# A nanobody against RaiA, swap by swap

The target is the ribosome-associated translation inhibitor RaiA from Verrucomicrobiota.

Target sequence: MNPNRNVEIVGRRLELTESIRGKVSEMVGKLCEHDSDISRIRVELELERHSKTHQGEFIAKGHLDDHRNHFDVSARGNDLYKAISELGDKLDRLIRNKSRRRVTQRRNPSPIEFDVELPKTGTDGI

Starting nanobody, numbered sequentially along the chain: QVQLVESGGGLVQAGGSLRLSCAASGSTKGIIVWGWYRQAPGKQRELVAAIFYSGKIKYADSVKGRFTLSRDNAKNTVYLQMNSLKPEDTAVYYCNVLKFGDYWGQGTQVTVSS

The two are predicted to dock like this:
């Protein structure tokens, strides 16, 4: 186990209650049980509102570093605790199959679009 | 926010035993991992034994069967019972708590003479 472990939780547009922190602690503890090489875990919990949808969707994002591997995954839904559990399950599968290639998940921009082509170069030219 | 005090280190002959204690003060709710690391001179710190949020305990391969980690929740203390000690167990032993923040004790020296 890496002695310089970094475990962080960040809330965006939602309050990190003791209950939420406990749920994340449980999830992180489970990952640490299964992978002694974890050096960093960052969990971002977000409430996302879309003007075009009725909204109210929670997103749990996880960033995990494990020796040579880096995993970025997310889970979403209308129940934050379920999203946290699903995030943990995804990370757990990845660390148990550590020979798999690194997985980077981006927000799936529904054709919201600016992502696709706004392309990197043009958008920050000024 | 969590303070850790180790005790129980010392000098012991090979084949002997020691019991380390780590008392925690401050908030111990939400501890993700609580355990022991050790560091020999010129080497990096390495995990010895840890207890996880679920209550499961894991040991480094080099100490399995010789060391036993236990927790007393009433005293907010973990114990490391070290049996069949070898000279290669000589190190400073550090108590560690992981809880949205990584907390360390000052260390206790264990010296195993051959």
């Amino acid at each position: 186990m890496n002695p310089n472990r970094n475990v962080e939780i960040v809330g965006r547009r939602l309050e990190l209650t003791e209950s939420i922190r406990g749920k994340v602690s449980e999830m992180v503890g489970k990952l640490c049980e299964h992978d002694s090489d974890i050096s960093r875990i960052r969990v971002e919990l977000e409430l996302e509102r879309h003007s075009k949808t009725h909204q109210g969707e929670f997103i749990a994002k996880g960033h995990l570093d494990d020796h040579r591997n880096h995993f970025d995954v997310s889970a979403r839904g209308n129940d934050l605790y379920k999203a946290i559990s699903e995030l943990g399950d995804k990370l757990d599968r990845l660390i148990r199959n550590k020979s798999r290639r690194r997985v980077t998940q981006r927000r799936n921009p529904s054709p919201i679009e600016f992502d696709v082509e706004l392309p990197k170069t043009g958008t920050d030219g000024i | 926010q969590v303070q850790l005090v180790e005790s129980g280190g010392g000098l012991v002959q090979a084949g002997g035993s020691l019991r380390l204690s780590c008392a925690a003060s401050g908030s111990t709710k939400g501890i993700i991992v609580w355990g022991w690391y050790r560091q020999a001179p010129g080497k990096q710190r390495e995990l010895v034994a840890a207890i996880f949020y679920s209550g499961k305990i894991k040991y480094a391969d080099s100490v399995k069967g010789r060391f036993t980690l236990s927790r007393d929740n009433a005293k907010n203390t973990v114990y490391l019972q070290m049996n069949s000690l070898k000279p290669e167990d000589t190190a400073v032993y550090y108590c560690n708590v992981l809880k949205f923040g990584d907390y360390w004790g000052q260390g206790t020296q264990v010296t195993v003479s051959s």

Every structure and binding change here is a computer's prediction rather than an observation.

## CDR contacts with the target's strand and helix

The first mutant changes the binder's leucine 98 to glycine, removing a CDR3 side chain that rests on the target's Arg5 and Val7. Does it gain or lose affinity? It is predicted to lose a great deal, and no reliable binding pose emerges. Glycine probably leaves a gap where leucine buries nonpolar surface.

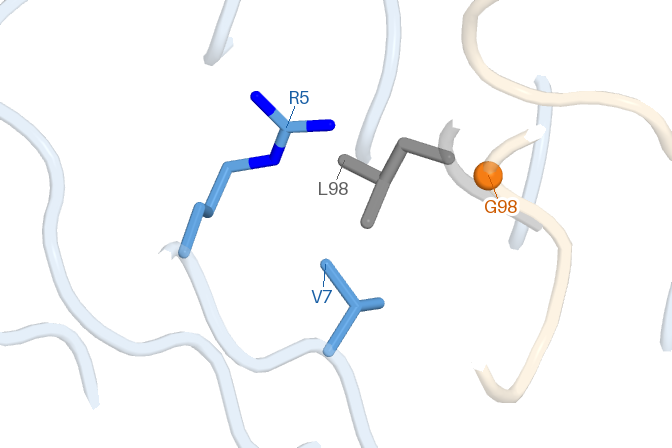
Leucine 98 to glycine near the target's Arg5 and Val7, with the old side chain gray, the new one orange and target residues blue. Here and below, any dashes link polar atoms that lie close in one sampled model; the text follows the consensus of the predictions, so the two can differ.

Take serine 54 to asparagine, in CDR2, where the serine hydrogen-bonds to the target's Glu33. Would you call the result a stronger or weaker binder? Weaker, by prediction. Asparagine keeps the bond and the binder's Lys56 gains a salt bridge to Glu33, but its Tyr53 leaves the target's Ser25 and picks up Gly29 and Lys30. The larger side chain may displace the loop.

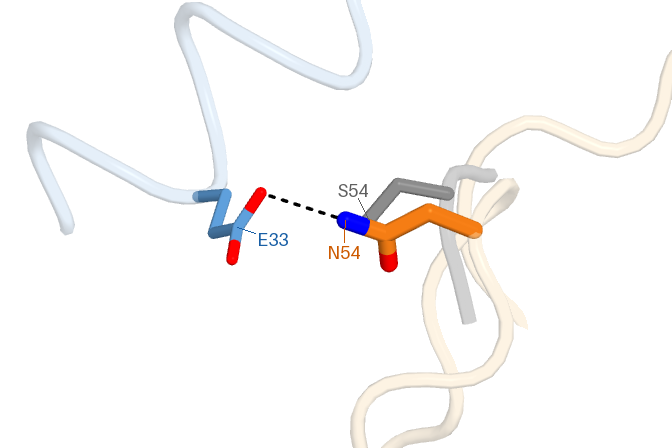
Serine 54 to asparagine beside the target's Glu33.

Now combine lysine 56 to arginine with leucine 98 to lysine. The old residues lie against the target's Glu33 and its Arg5 and Val7, respectively. Is binding preserved, improved or reduced? Predicted binding is sharply reduced, with no dependable pose. A positive charge beside Arg5 could be costly, though neither swap is tested alone.

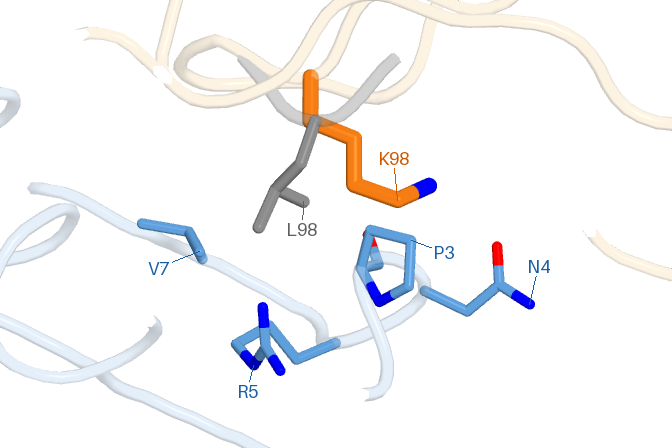
Leucine 98 to lysine near the target's Pro3, Asn4, Arg5 and Val7.

Would isoleucine 32 to threonine, at a CDR1 position touching Ser25 and Val28 on the target's helix, strengthen the grip? No, the modelled grip is far weaker and the placement uncertain. Threonine is smaller and polar, so it presumably covers Val28 poorly.

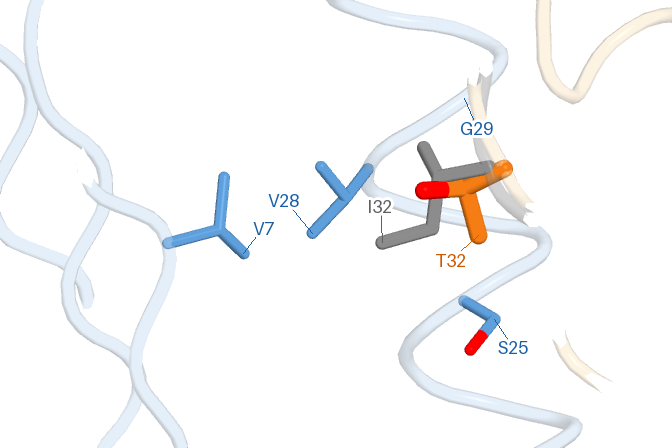
Isoleucine 32 to threonine, overlaid on the earlier pose near the target's Ser25 and Val28.

## Around the target's Glu33 and Arg5

Next come phenylalanine 52 to arginine and asparagine 96 to tryptophan. The phenylalanine sits on the target's Cys32 and Glu33, while the asparagine hydrogen-bonds to its Arg5. Does affinity rise or fall? It is predicted to fall steeply, leaving no convincing complex. Lost aromatic packing, crowding by tryptophan or both could be responsible.

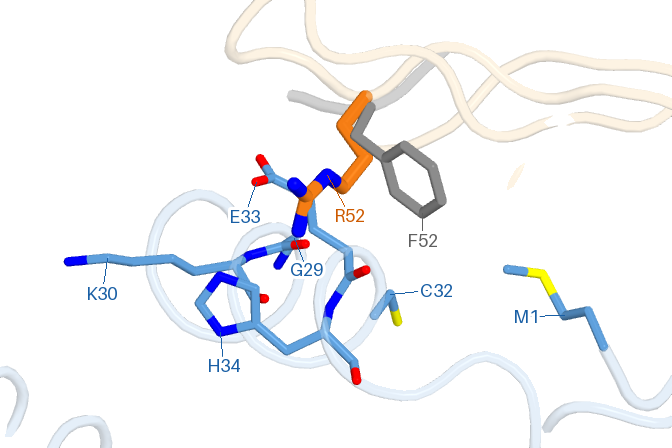
Phenylalanine 52 to arginine, overlaid on the earlier pose near the target's Cys32 and Glu33.

What about asparagine 96 to tyrosine alone, replacing that partner of the target's Arg5: stronger or weaker? Much weaker in the model, which cannot place the binder with confidence. There may be too little room for a ring, which would also fit the tryptophan result.

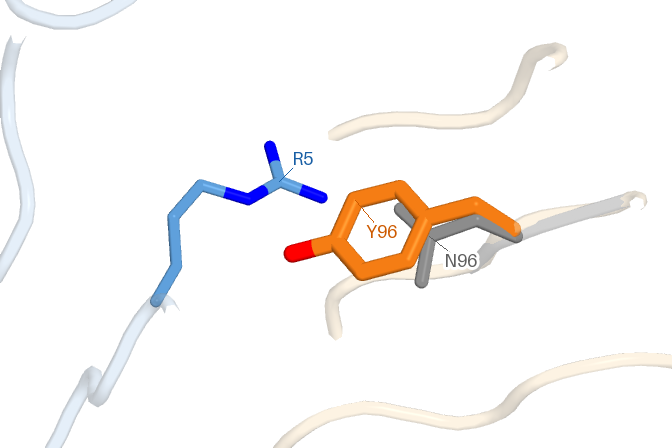
Asparagine 96 to tyrosine, overlaid on the earlier pose beside the target's Arg5.

With serine 54 to arginine, the hydrogen-bonding neighbor of the target's Glu33 becomes positive. Does binding hold, improve or decline? The prediction is a decline. Arginine forms a salt bridge with Glu33, yet the binder's Tyr53 again loses the target's Ser25. As with asparagine, size may matter more than the bond offered.

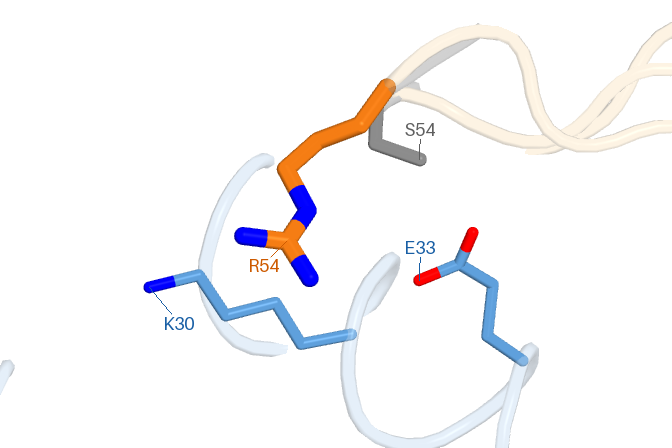
Serine 54 to arginine near the target's Lys30 and Glu33.

Would phenylalanine 52 to glycine, taking the ring off the target's Cys32 and Glu33, tighten the hold? No, the computed hold is far weaker, with no trustworthy pose. This single swap suggests that the ring provides important packing.

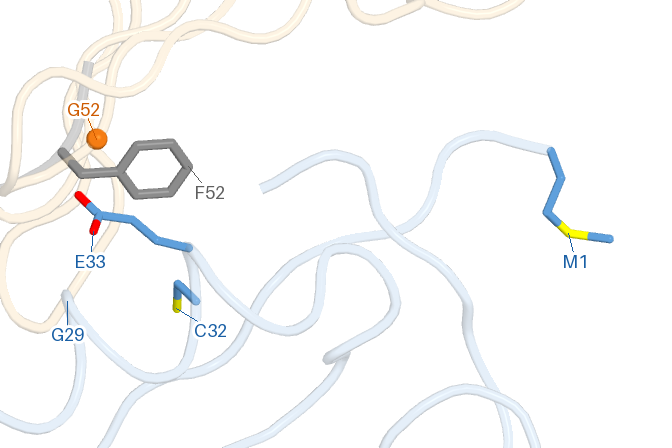
Phenylalanine 52 to glycine near the target's Met1, Gly29, Cys32 and Glu33.

## The target's N-terminus and the start of its helix

Still on the starting sequence, consider lysine 29 to serine with aspartate 102 to glutamate. The lysine has no steady target contact, and the aspartate forms a salt bridge with the target's Arg5. Is affinity gained or lost? Gained, the model predicts, and this mutant becomes the parent sequence. Ser29 makes no steady contact either, while Glu102 keeps the bridge, nestles against the target's Asn4 and Arg5, and hydrogen-bonds to their backbone. Its longer reach may help, but the two swaps cannot be separated.

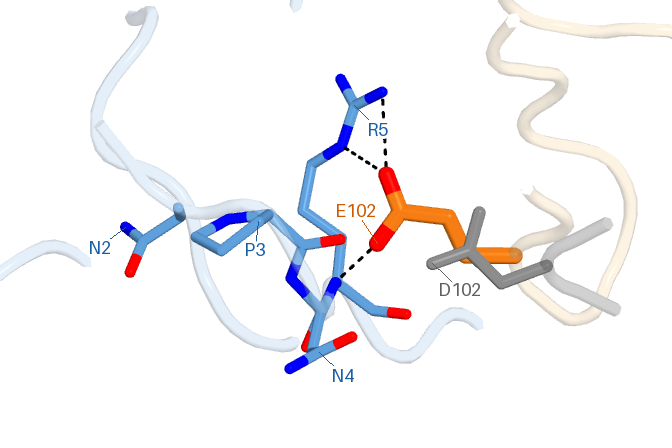
Aspartate 102 to glutamate beside the target's Asn2, Pro3, Asn4 and Arg5.

Suppose we pair leucine 98 to phenylalanine with glutamate 102 to tyrosine, replacing the contacts with the target's Val7, Asn4 and Arg5. Stronger or weaker than the parent sequence? Far weaker, as predicted, and without a settled pose. Either ring might crowd this stretch of the target.

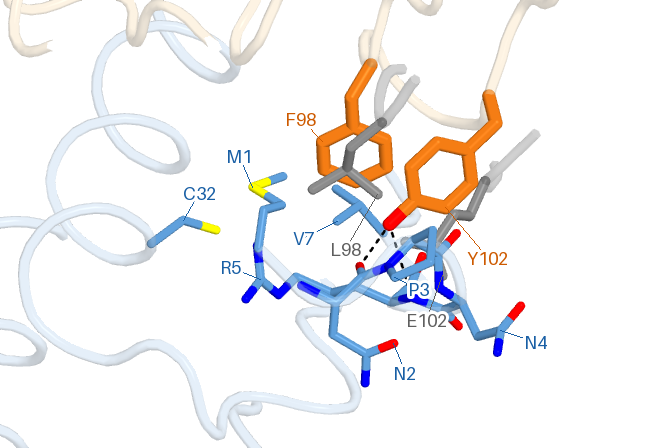
Leucine 98 to phenylalanine and glutamate 102 to tyrosine near the target's Asn4, Arg5 and Val7.

Glycine 30 to histidine adds a side chain where CDR1 only grazes the target's Ser25. Is binding maintained, improved or reduced? Predicted binding improves, so the swap joins the parent sequence. His30 hydrogen-bonds to the target's Glu18, at both side chain and backbone, and lies against Glu18, Arg21 and Gly22. Its own backbone bonds to Ser25. A polar ring seems well suited to this largely unused patch of helix.

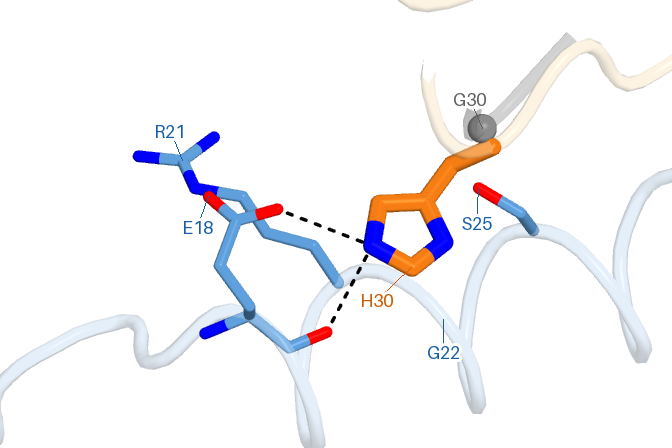
Glycine 30 to histidine near the target's Glu18, Arg21, Gly22 and Ser25.

Glutamate 102 to asparagine removes the charge from a residue that salt-bridges the target's Arg5 and bonds to the backbone of Asn4 and Arg5. Would that strengthen the grip? Yes, the computed grip strengthens, and this is the new parent sequence. Asn102 bonds to the backbone of the target's Pro3 and Arg5. Elsewhere, the binder's Ser29 bonds to Glu18, and its framework residues Tyr37 and Leu47 meet Pro3 and Met1, respectively. Better seating of the target's N-terminus may outweigh the lost bridge.

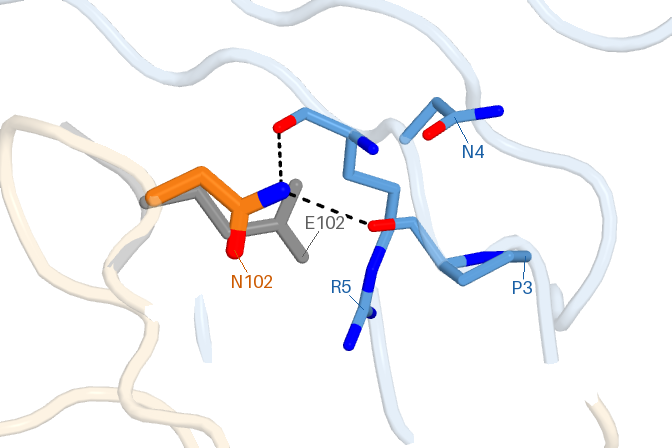
Glutamate 102 to asparagine near the target's Pro3, Asn4 and Arg5, with the old binder overlaid on the new pose.

## Along the helix and the strand edge

Consider tyrosine 53 to glycine. The tyrosine covers the target's Ser25 and Glu26 and hydrogen-bonds to the Gly22 backbone. Does the mutant gain or lose affinity? Neither, in the prediction, and the parent sequence stays. Glycine makes no steady contact. The binder's His30 loses its bond to Ser25 but leans on Glu18, and its Phe100 meets Ser25, perhaps compensating. This casts doubt on the lost Tyr53 contact as the whole explanation for the position 54 results.

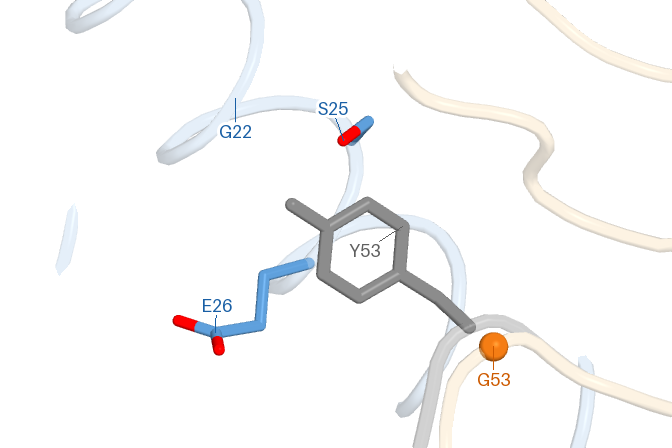
Tyrosine 53 to glycine near the target's Gly22, Ser25 and Glu26.

Now make serine 54 to phenylalanine and glycine 101 to arginine together. The serine bonds to the target's Glu33, and the glycine pairs backbone to backbone with its Val7. Would you expect a stronger or weaker binder? The model expects a much weaker one and finds no secure pose. Bulk at 54 fits the earlier pattern, but arginine could also disturb the backbone pairing.

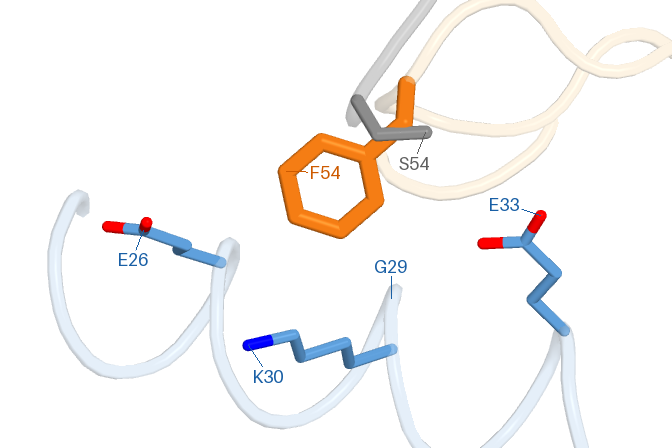
Serine 54 to phenylalanine near the target's Glu26, Gly29, Lys30 and Glu33.

Another mutant joins phenylalanine 52 to lysine with asparagine 102 to phenylalanine. Phe52 now touches the target's Met1, Cys32 and Glu33, while Asn102 holds the backbone of Pro3 and Arg5. Is binding preserved, improved or reduced? Greatly reduced in the prediction, with the complex left uncertain. Lost packing at 52 and lost side-chain hydrogen bonding at 102 are both plausible causes.

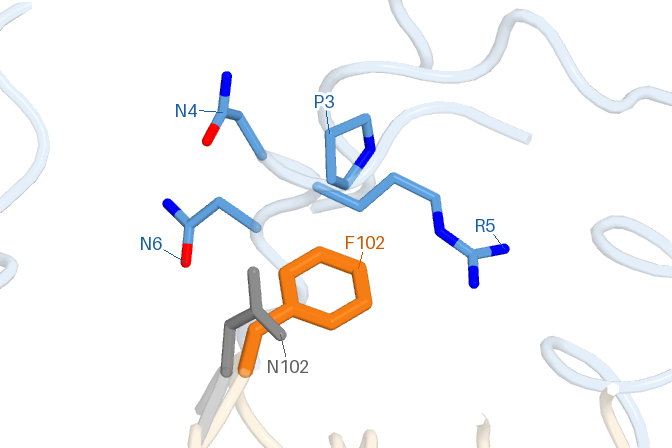
Asparagine 102 to phenylalanine, overlaid on the earlier pose near the target's Pro3, Asn4, Arg5 and Asn6.

Would valine 33 to isoleucine, enlarging a CDR1 residue that just brushes the target's Met1, Arg5 and Cys32, firm up the grip? No, predicted binding stays roughly where it is, and the swap is not kept. Isoleucine settles against Cys32, apparently adding too little to matter.

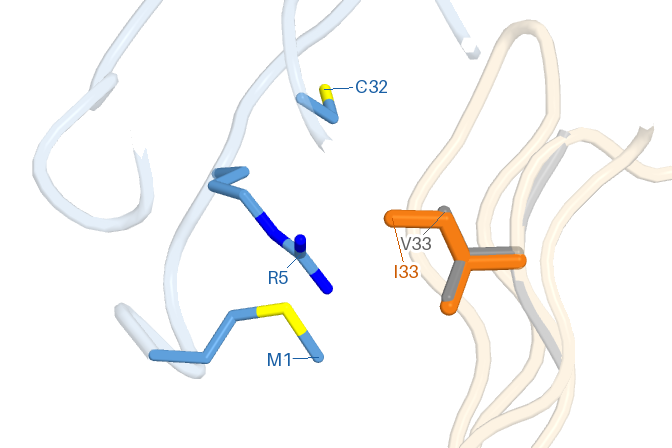
Valine 33 to isoleucine near the target's Met1, Arg5 and Cys32.

## What this target wants

The best design carries Ser29, His30 and Asn102. It has a confidently modelled interface and is predicted to bind far better than the start.

Final sequence: QVQLVESGGGLVQAGGSLRLSCAASGSTSHIIVWGWYRQAPGKQRELVAAIFYSGKIKYADSVKGRFTLSRDNAKNTVYLQMNSLKPEDTAVYYCNVLKFGNYWGQGTQVTVSS

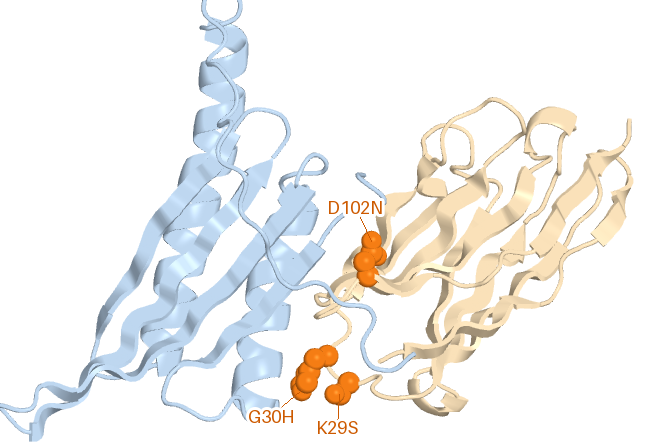
The final complex, with the target pale blue, the binder pale orange and side chains that differ from the start as orange spheres.

The predictions favor a nonpolar core on the binder: Ile32 against the target's Val28, Phe52 against Cys32, and Leu98 against Val7. Phe100 on Val7, Ile9, Arg21 and Val24 extends that core, and Gly101 pairs with the target's strand, though neither is tested by a single swap.

Around the core, they favor polar residues that fit: histidine at 30 for the target's Glu18, small serine at 54 for Glu33, and neutral asparagine at 102 for the N-terminal backbone. Positions 33 and 53 tolerate the swaps tried. They disfavor shrinking the core, placing rings at 96 and enlarging 54, even when that adds a salt bridge.